The target is a Rap1a immunity protein domain-containing protein from Comamonas.

Target sequence, which may cover just one domain: MKTFISILMLLACGAVAAQPAPKLNERLLRAALEDSLKDADSAKFKNIRYKPSEVGLWKMCGQVNAKNGYGAYSGFERFIGFAIKNQGEPLQYLVLSIGEAAESLCAKDGLN

Starting nanobody, numbered sequentially along the chain: EVQLVESGGGLVQAGGSLRLSCVASGISYSLNYMAWYRQPPGNERDWVATILRDYTFYADSVKGRFTVSRDNAKNTLYLQMNSLEPEDTATYYCWDYPRRIWGQGTLVTVSS

A model of the two together, with the target as the first chain:
Amino acid sequence: MKTFISILMLLACGAVAAQPAPKLNERLLRAALEDSLKDADSAKFKNIRYKPSEVGLWKMCGQVNAKNGYGAYSGFERFIGFAIKNQGEPLQYLVLSIGEAAESLCAKDGLN
Amino acid sequence: EVQLVESGGGLVQAGGSLRLSCVASGISYSLNYMAWYRQPPGNERDWVATILRDYTFYADSVKGRFTVSRDNAKNTLYLQMNSLEPEDTATYYCWDYPRRIWGQGTLVTVSS
């Protein structure tokens, strides 16, 4: 009786199943836009879309409309950013750009 | 307390190259969520490039010419700028997304 068990270590390359994006937190998203908008507290959002990039990181595209320096809404603009949720840490949003650059980058990933 | 200090700017002829550095002083940490922005004379600050963990993203105007990278052992973020054009003239800033801090900037002037 001899059993040679070649333990073929299946490298559990955990192809980690794509995790769902975190539930949208508009307060945190407004905070992430404060450096880009005149009145981030007035911001309205629509068409928020996500694409997983890696564990805890999602590319995020959406549209934002906030009051300008005259206190008026002037229409929705595309924005691109990321949602970050690391284990044991709070949700964060990072905003890369609003406007033309965001339109281009979001279109390239089909997140219009 | 974290401070970001940019360096490596200067005067360069069109077609030339520069390498910008952004040193994060005051703590030892990974530079996982960082960006470069630039402000042309008399204009608003524009997004240039972003590094998120192992992913990099570029504005269309610099893609293929600029490369963002980091060396965590030196707490330094880099921007390699090749094939410089007069339109690249600006003050370049590094940005730390989680801490929402800017560096003081380094001036790049590209002459014809």

All structures and all shifts in binding described here are computed predictions, and none has been checked by experiment.

Q: What does T50W do in the nanobody's CDR2?

A: It is predicted to impair binding. Thr50 rests against Leu96 on a target strand, whereas the tryptophan variant cannot be placed on the target with confidence. The large indole ring may not fit the space that threonine occupies. The starting design remains the reference, the best design so far and the basis for the next step.

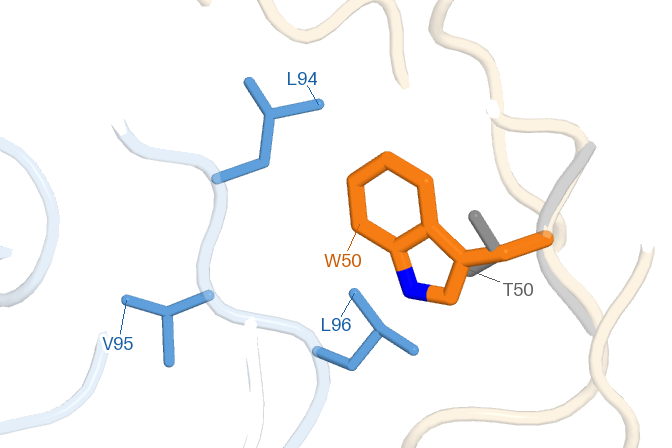
T50W laid onto the earlier design's pose, with the old side chain in gray, the new one in orange and target Leu94, Val95 and Leu96 in blue. Each close-up shows one of several predicted models, with close polar atoms joined by dashes; the text goes by what most predictions agree on, which may be fewer bonds.

Q: How does R53Y, also in CDR2, compare?

A: It comes out behind in the prediction and is dropped. Arg53 forms a salt bridge with target Glu54 and hydrogen bonds to target Asn86 and the backbone of Val55. With tyrosine, no reliable binding arrangement emerges. A neutral, rigid ring probably cannot replace a flexible, positive side chain that reaches several polar partners.

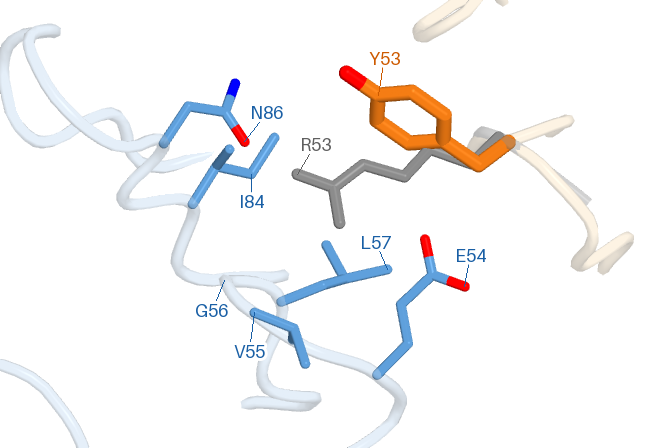
R53Y laid onto the earlier design's pose, near target Glu54, Val55 and Asn86.

Q: What happens with Y33N in CDR1?

A: Predicted affinity falls, so the tyrosine stays. Tyr33 lies against target Ile84 and Leu94, a hydrophobic patch on the strands. The asparagine variant's position on the target is uncertain, but a short polar amide would be expected to cover this patch poorly.

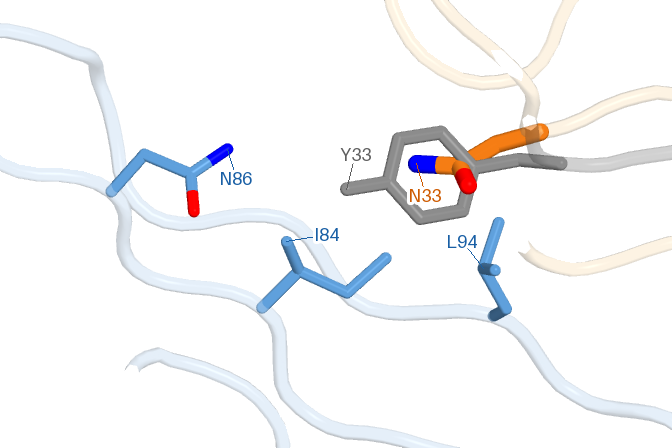
Y33N with target Ile84, Asn86 and Leu94.

Q: What is the effect of Y55T in CDR2?

A: The predicted effect is positive. Tyr55 leans on target Ser53 and Glu54 and hydrogen bonds to the Ser53 backbone. Threonine gives up those contacts and hydrogen bonds to Glu54 instead. A compact side chain with a hydroxyl seems to suit this polar stretch better than a large ring. Y55T becomes part of the reference.

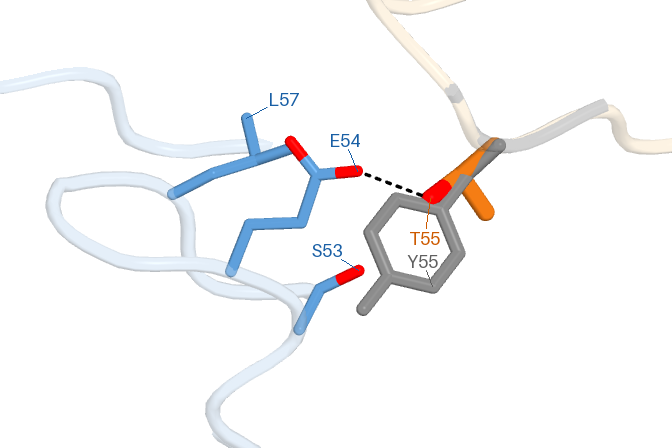
Y55T with target Ser53, Glu54 and Leu57.

Q: How does the neighboring change D54S fare?

A: It is predicted to improve binding. The nanobody's Asp54 makes a backbone hydrogen bond to target Glu54, but also puts a negative charge close to that acidic residue. Serine hydrogen bonds to the glutamate without the charge, and relief of the repulsion is a likely source of the gain. The reference now carries Y55T and D54S.

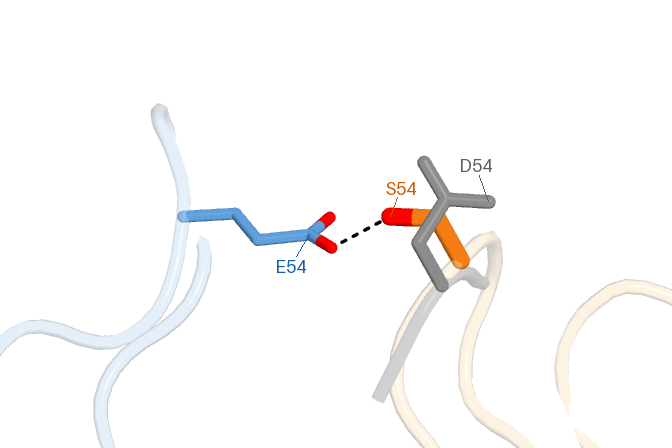
D54S beside target Glu54.

Q: Back in CDR1, what does Y33S do?

A: The variant is inferior by the score and is set aside. Where tyrosine covers target Ile84 and Leu94, serine only grazes Leu94. The nanobody's Leu52 picks up a contact with Ile84, but this apparently does not make up for the missing ring.

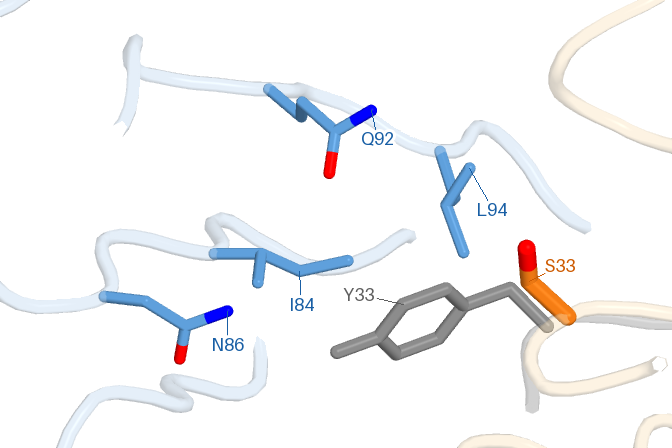
Y33S with target Ile84, Asn86, Gln92 and Leu94.

Q: And Y33W at the same position?

A: Predicted affinity falls sharply, and the reference is unchanged. Tryptophan touches target Ile84 and Leu94 just as tyrosine does. Elsewhere, the nanobody's Thr55 gains a hydrogen bond to target Ser53, and its Phe57 gains contact with target Lys59. These contacts do not explain the loss, a reminder that touching the same residues need not mean fitting equally well.

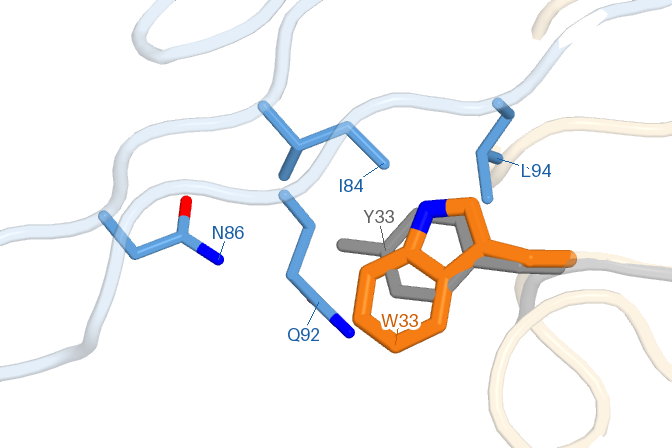
Y33W with target Ile84, Asn86, Gln92 and Leu94.

Q: What follows from S54N in CDR2?

A: Predicted binding is essentially unchanged, so serine is kept. Ser54 hydrogen bonds to target Glu54, while asparagine makes no lasting contact with the target. Since losing that bond costs so little, the earlier benefit of D54S may owe more to removing the negative charge.

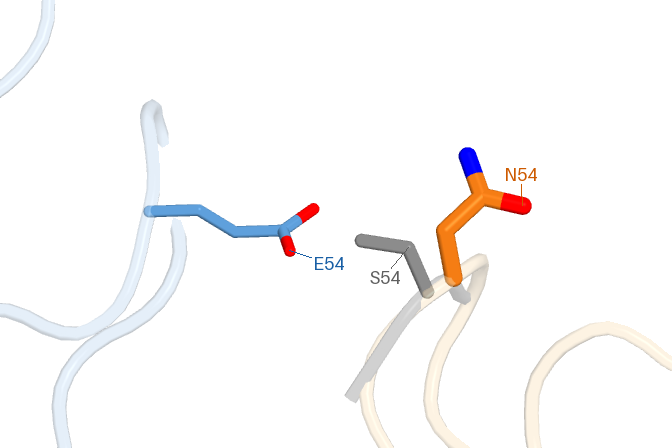
S54N beside target Glu54.

Q: How does R53I in CDR2 turn out?

A: It comes out far behind in the prediction and is discarded. Arginine's salt bridge to target Glu54 and its hydrogen bonds to Val55 and Asn86 all disappear, and isoleucine finds no stable partner. A short hydrocarbon side chain has neither the charge nor the hydrogen bond donors that this site appears to need.

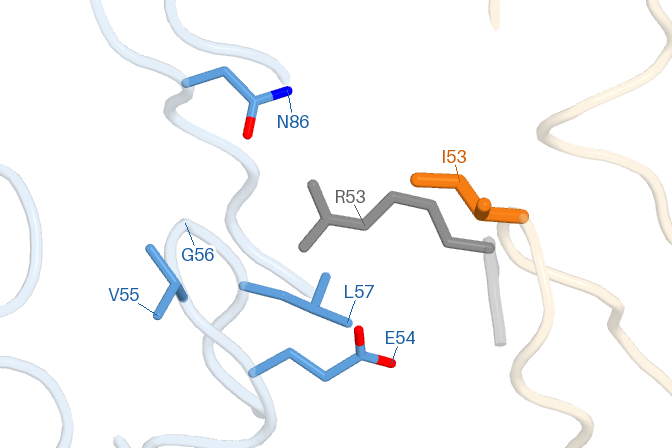
R53I with target Glu54, Val55 and Asn86.

Q: What about R53W?

A: The predicted effect is strongly negative, and Arg53 stays. Tryptophan keeps none of arginine's links to target Glu54, Val55 and Asn86, and forms no persistent contact of its own. The nanobody's Tyr33 also loses touch with target Leu94, and its Thr50 with target Leu96. This suggests that the disturbance spreads into the hydrophobic part of the interface.

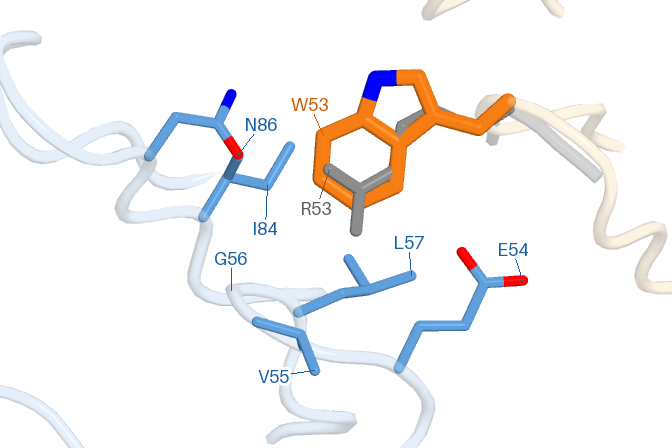
R53W with target Glu54, Val55, Ile84 and Asn86.

Q: What does Y33H bring to CDR1?

A: It is predicted to impair binding severely and is not carried forward. Tyrosine packs against target Ile84 and Leu94, but the histidine variant yields no trustworthy model of the complex. Histidine is aromatic too, yet its smaller, more polar ring may be a poor match for these hydrocarbon side chains.

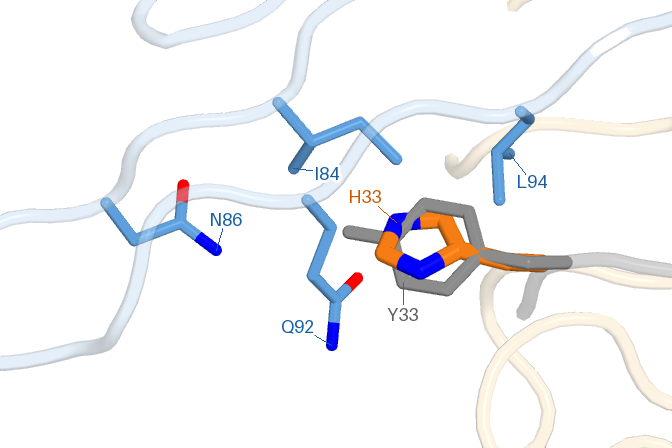
Y33H with target Ile84, Asn86, Gln92 and Leu94.

Q: How does S54Y in CDR2 compare with the reference?

A: It is inferior by the score, so the reference stands. Serine's hydrogen bond to target Glu54 gives way to a tyrosine resting against that residue. Asparagine lost the same bond with little effect, so the ring's bulk is the more plausible cause.

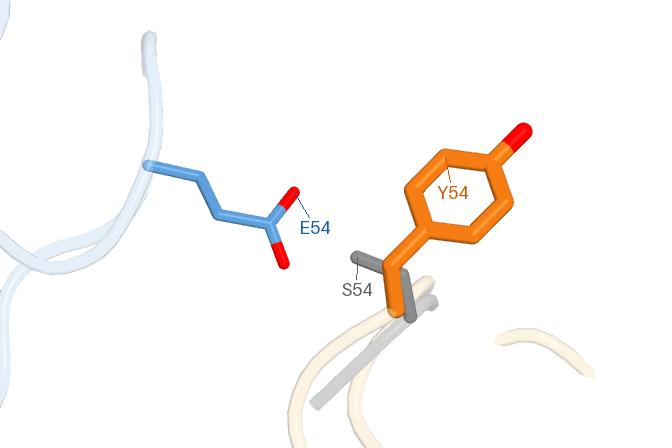
S54Y beside target Glu54.

Q: What is the result of T50E in CDR2?

A: Predicted affinity drops steeply, and the change is dropped. Threonine contacts target Leu96, while the glutamate variant has no dependable placement on the target. Pressing a carboxylate against a hydrophobic surface would strip it of water without offering a compensating charge, which could account for the result.

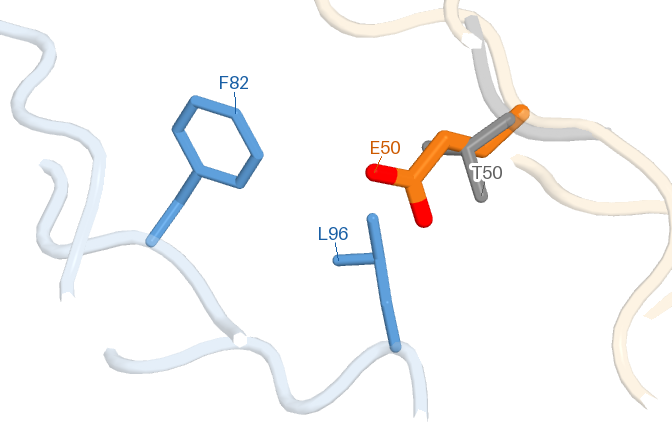
T50E laid onto the earlier design's pose, near target Phe82 and Leu96.

Q: How does Y33I in CDR1 fare?

A: It is far inferior by the score, and Tyr33 is retained. Isoleucine keeps the contact with target Leu94 but loses the one with Ile84. Together with the other substitutions here, this suggests that neither hydrophobicity nor aromaticity is enough, and that tyrosine's particular size and shape matter.

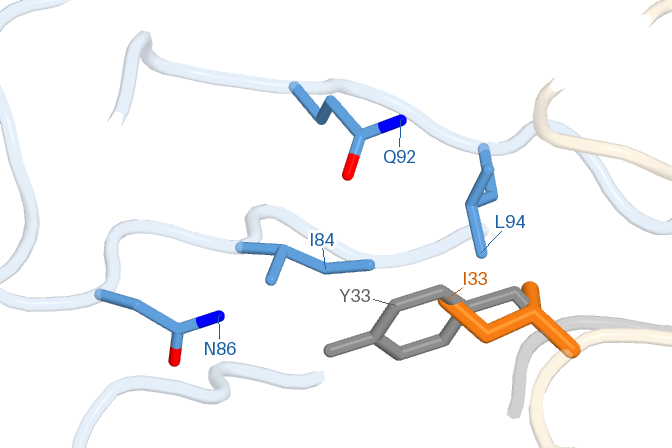
Y33I with target Ile84, Asn86, Gln92 and Leu94.

Q: What does S54R do in CDR2?

A: The predicted effect is negative, and serine stays. Arginine might be expected to pair with target Glu54, but it only brushes that residue, and serine's hydrogen bond is lost. An opposite charge helps only if the geometry allows pairing. As with tyrosine, the side chain may be too large for this position.

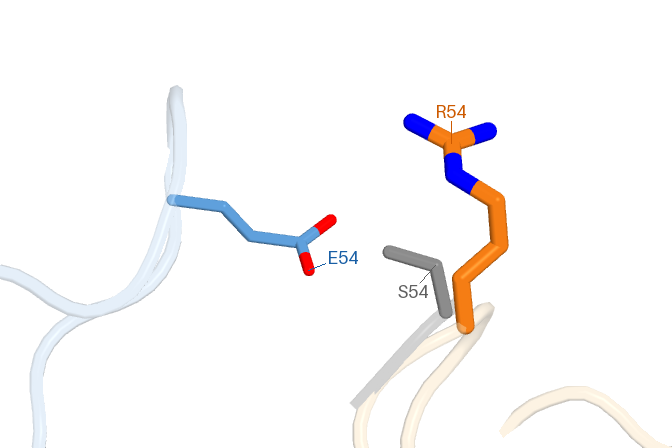
S54R beside target Glu54.

Q: What happens with F57E in CDR2?

A: Predicted affinity rises substantially. In the reference, Phe57 packs against target Phe82. Glutamate keeps that contact, also touches target Leu96 and forms a salt bridge with target Lys59, although it sits near the like-charged target Asp109. Nearby, the nanobody's Ser54 and Thr55 gain backbone hydrogen bonds to target Glu54, and Thr55 also bonds to target Ser53.

The glutamate's methylene groups probably supply the packing while its carboxylate pairs with the lysine, and closer seating of the loop may add to the gain. F57E joins Y55T and D54S in the reference.

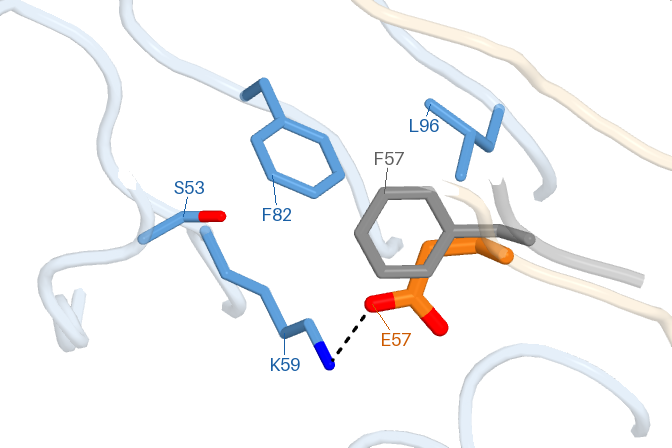
F57E with target Ser53, Lys59, Phe82 and Leu96.

Q: What is the effect of T55K in CDR2?

A: It comes out behind in the prediction, so threonine is kept. Thr55 hydrogen bonds to target Ser53 and Glu54 and touches Phe82. Lysine lies against Ser53 and Phe82, but loses the hydrogen bonds and brings a positive charge near target Lys59.

The nanobody's Leu52 also loses contact with target Leu57, and its Ser54 loses the backbone bond to target Glu54. Its Glu57 is no longer close to target Asp109, but that relief seems too small to offset the lost bonds and the new repulsion.

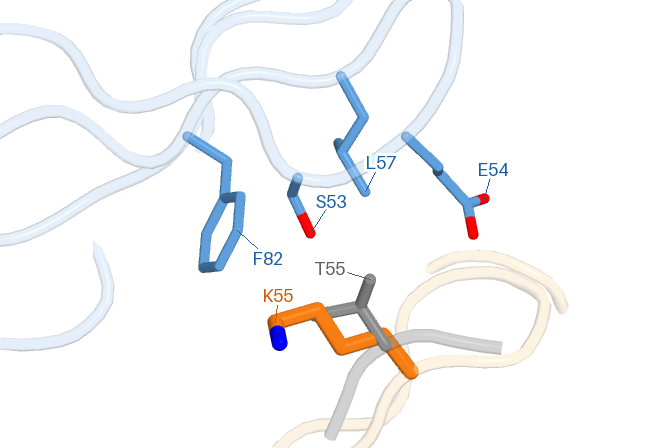
T55K with target Ser53, Glu54, Leu57 and Phe82.

The best design overall carries D54S, Y55T and F57E. It comes out far ahead of the starting nanobody in the prediction, and its interface is modelled with confidence.

Final sequence: EVQLVESGGGLVQAGGSLRLSCVASGISYSLNYMAWYRQPPGNERDWVATILRSTTEYADSVKGRFTVSRDNAKNTLYLQMNSLEPEDTATYYCWDYPRRIWGQGTLVTVSS

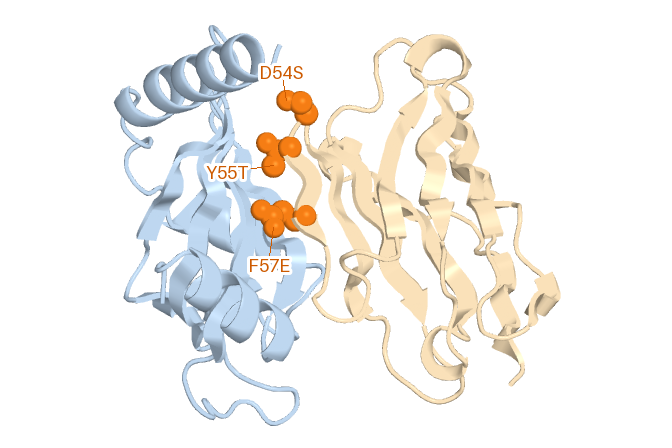
The final complex, with the target in pale blue, the nanobody in pale orange and the side chains changed from the start as orange spheres.

The predictions favor a binder that covers the target's hydrophobic strand residues with side chains of well-matched size. The nanobody's Tyr33 lies on target Ile84 and Leu94, its Thr50 on Leu96, and its Leu52 on Leu57, Phe82 and Leu94. Tyrosine is preferred at position 33 over every smaller or larger alternative tried. At position 50, threonine is preferred over bulky tryptophan or charged glutamate.

Around that patch, the predictions favor specific polar partners in CDR2. Arg53 supplies the charge and reach to engage target Glu54, Val55 and Asn86. Position 54 suits a small neutral residue, serine or asparagine. Position 55 suits threonine, which bonds to target Ser53 and Glu54, and position 57 suits glutamate, which pairs with target Lys59.

Other modelled contacts complete the interface, although no step tests them. In the framework, Tyr37 bonds to the backbone of target Leu96, Trp47 packs against target Leu96, Ser97 and Leu105, and Asp60 engages target Ser104 and Lys108. In CDR3, Trp95 touches target Asp35, Tyr97 touches target Leu94, and Arg100 forms salt bridges with target Glu34 and Asp35.

The predictions argue against replacing the nanobody's Tyr33, Thr50 or Arg53 with the residues tried, against large side chains at its positions 54 and 55, and against an acid at its position 54, next to target Glu54. Added charge is favored where it actually reaches an opposite partner, as Glu57 does.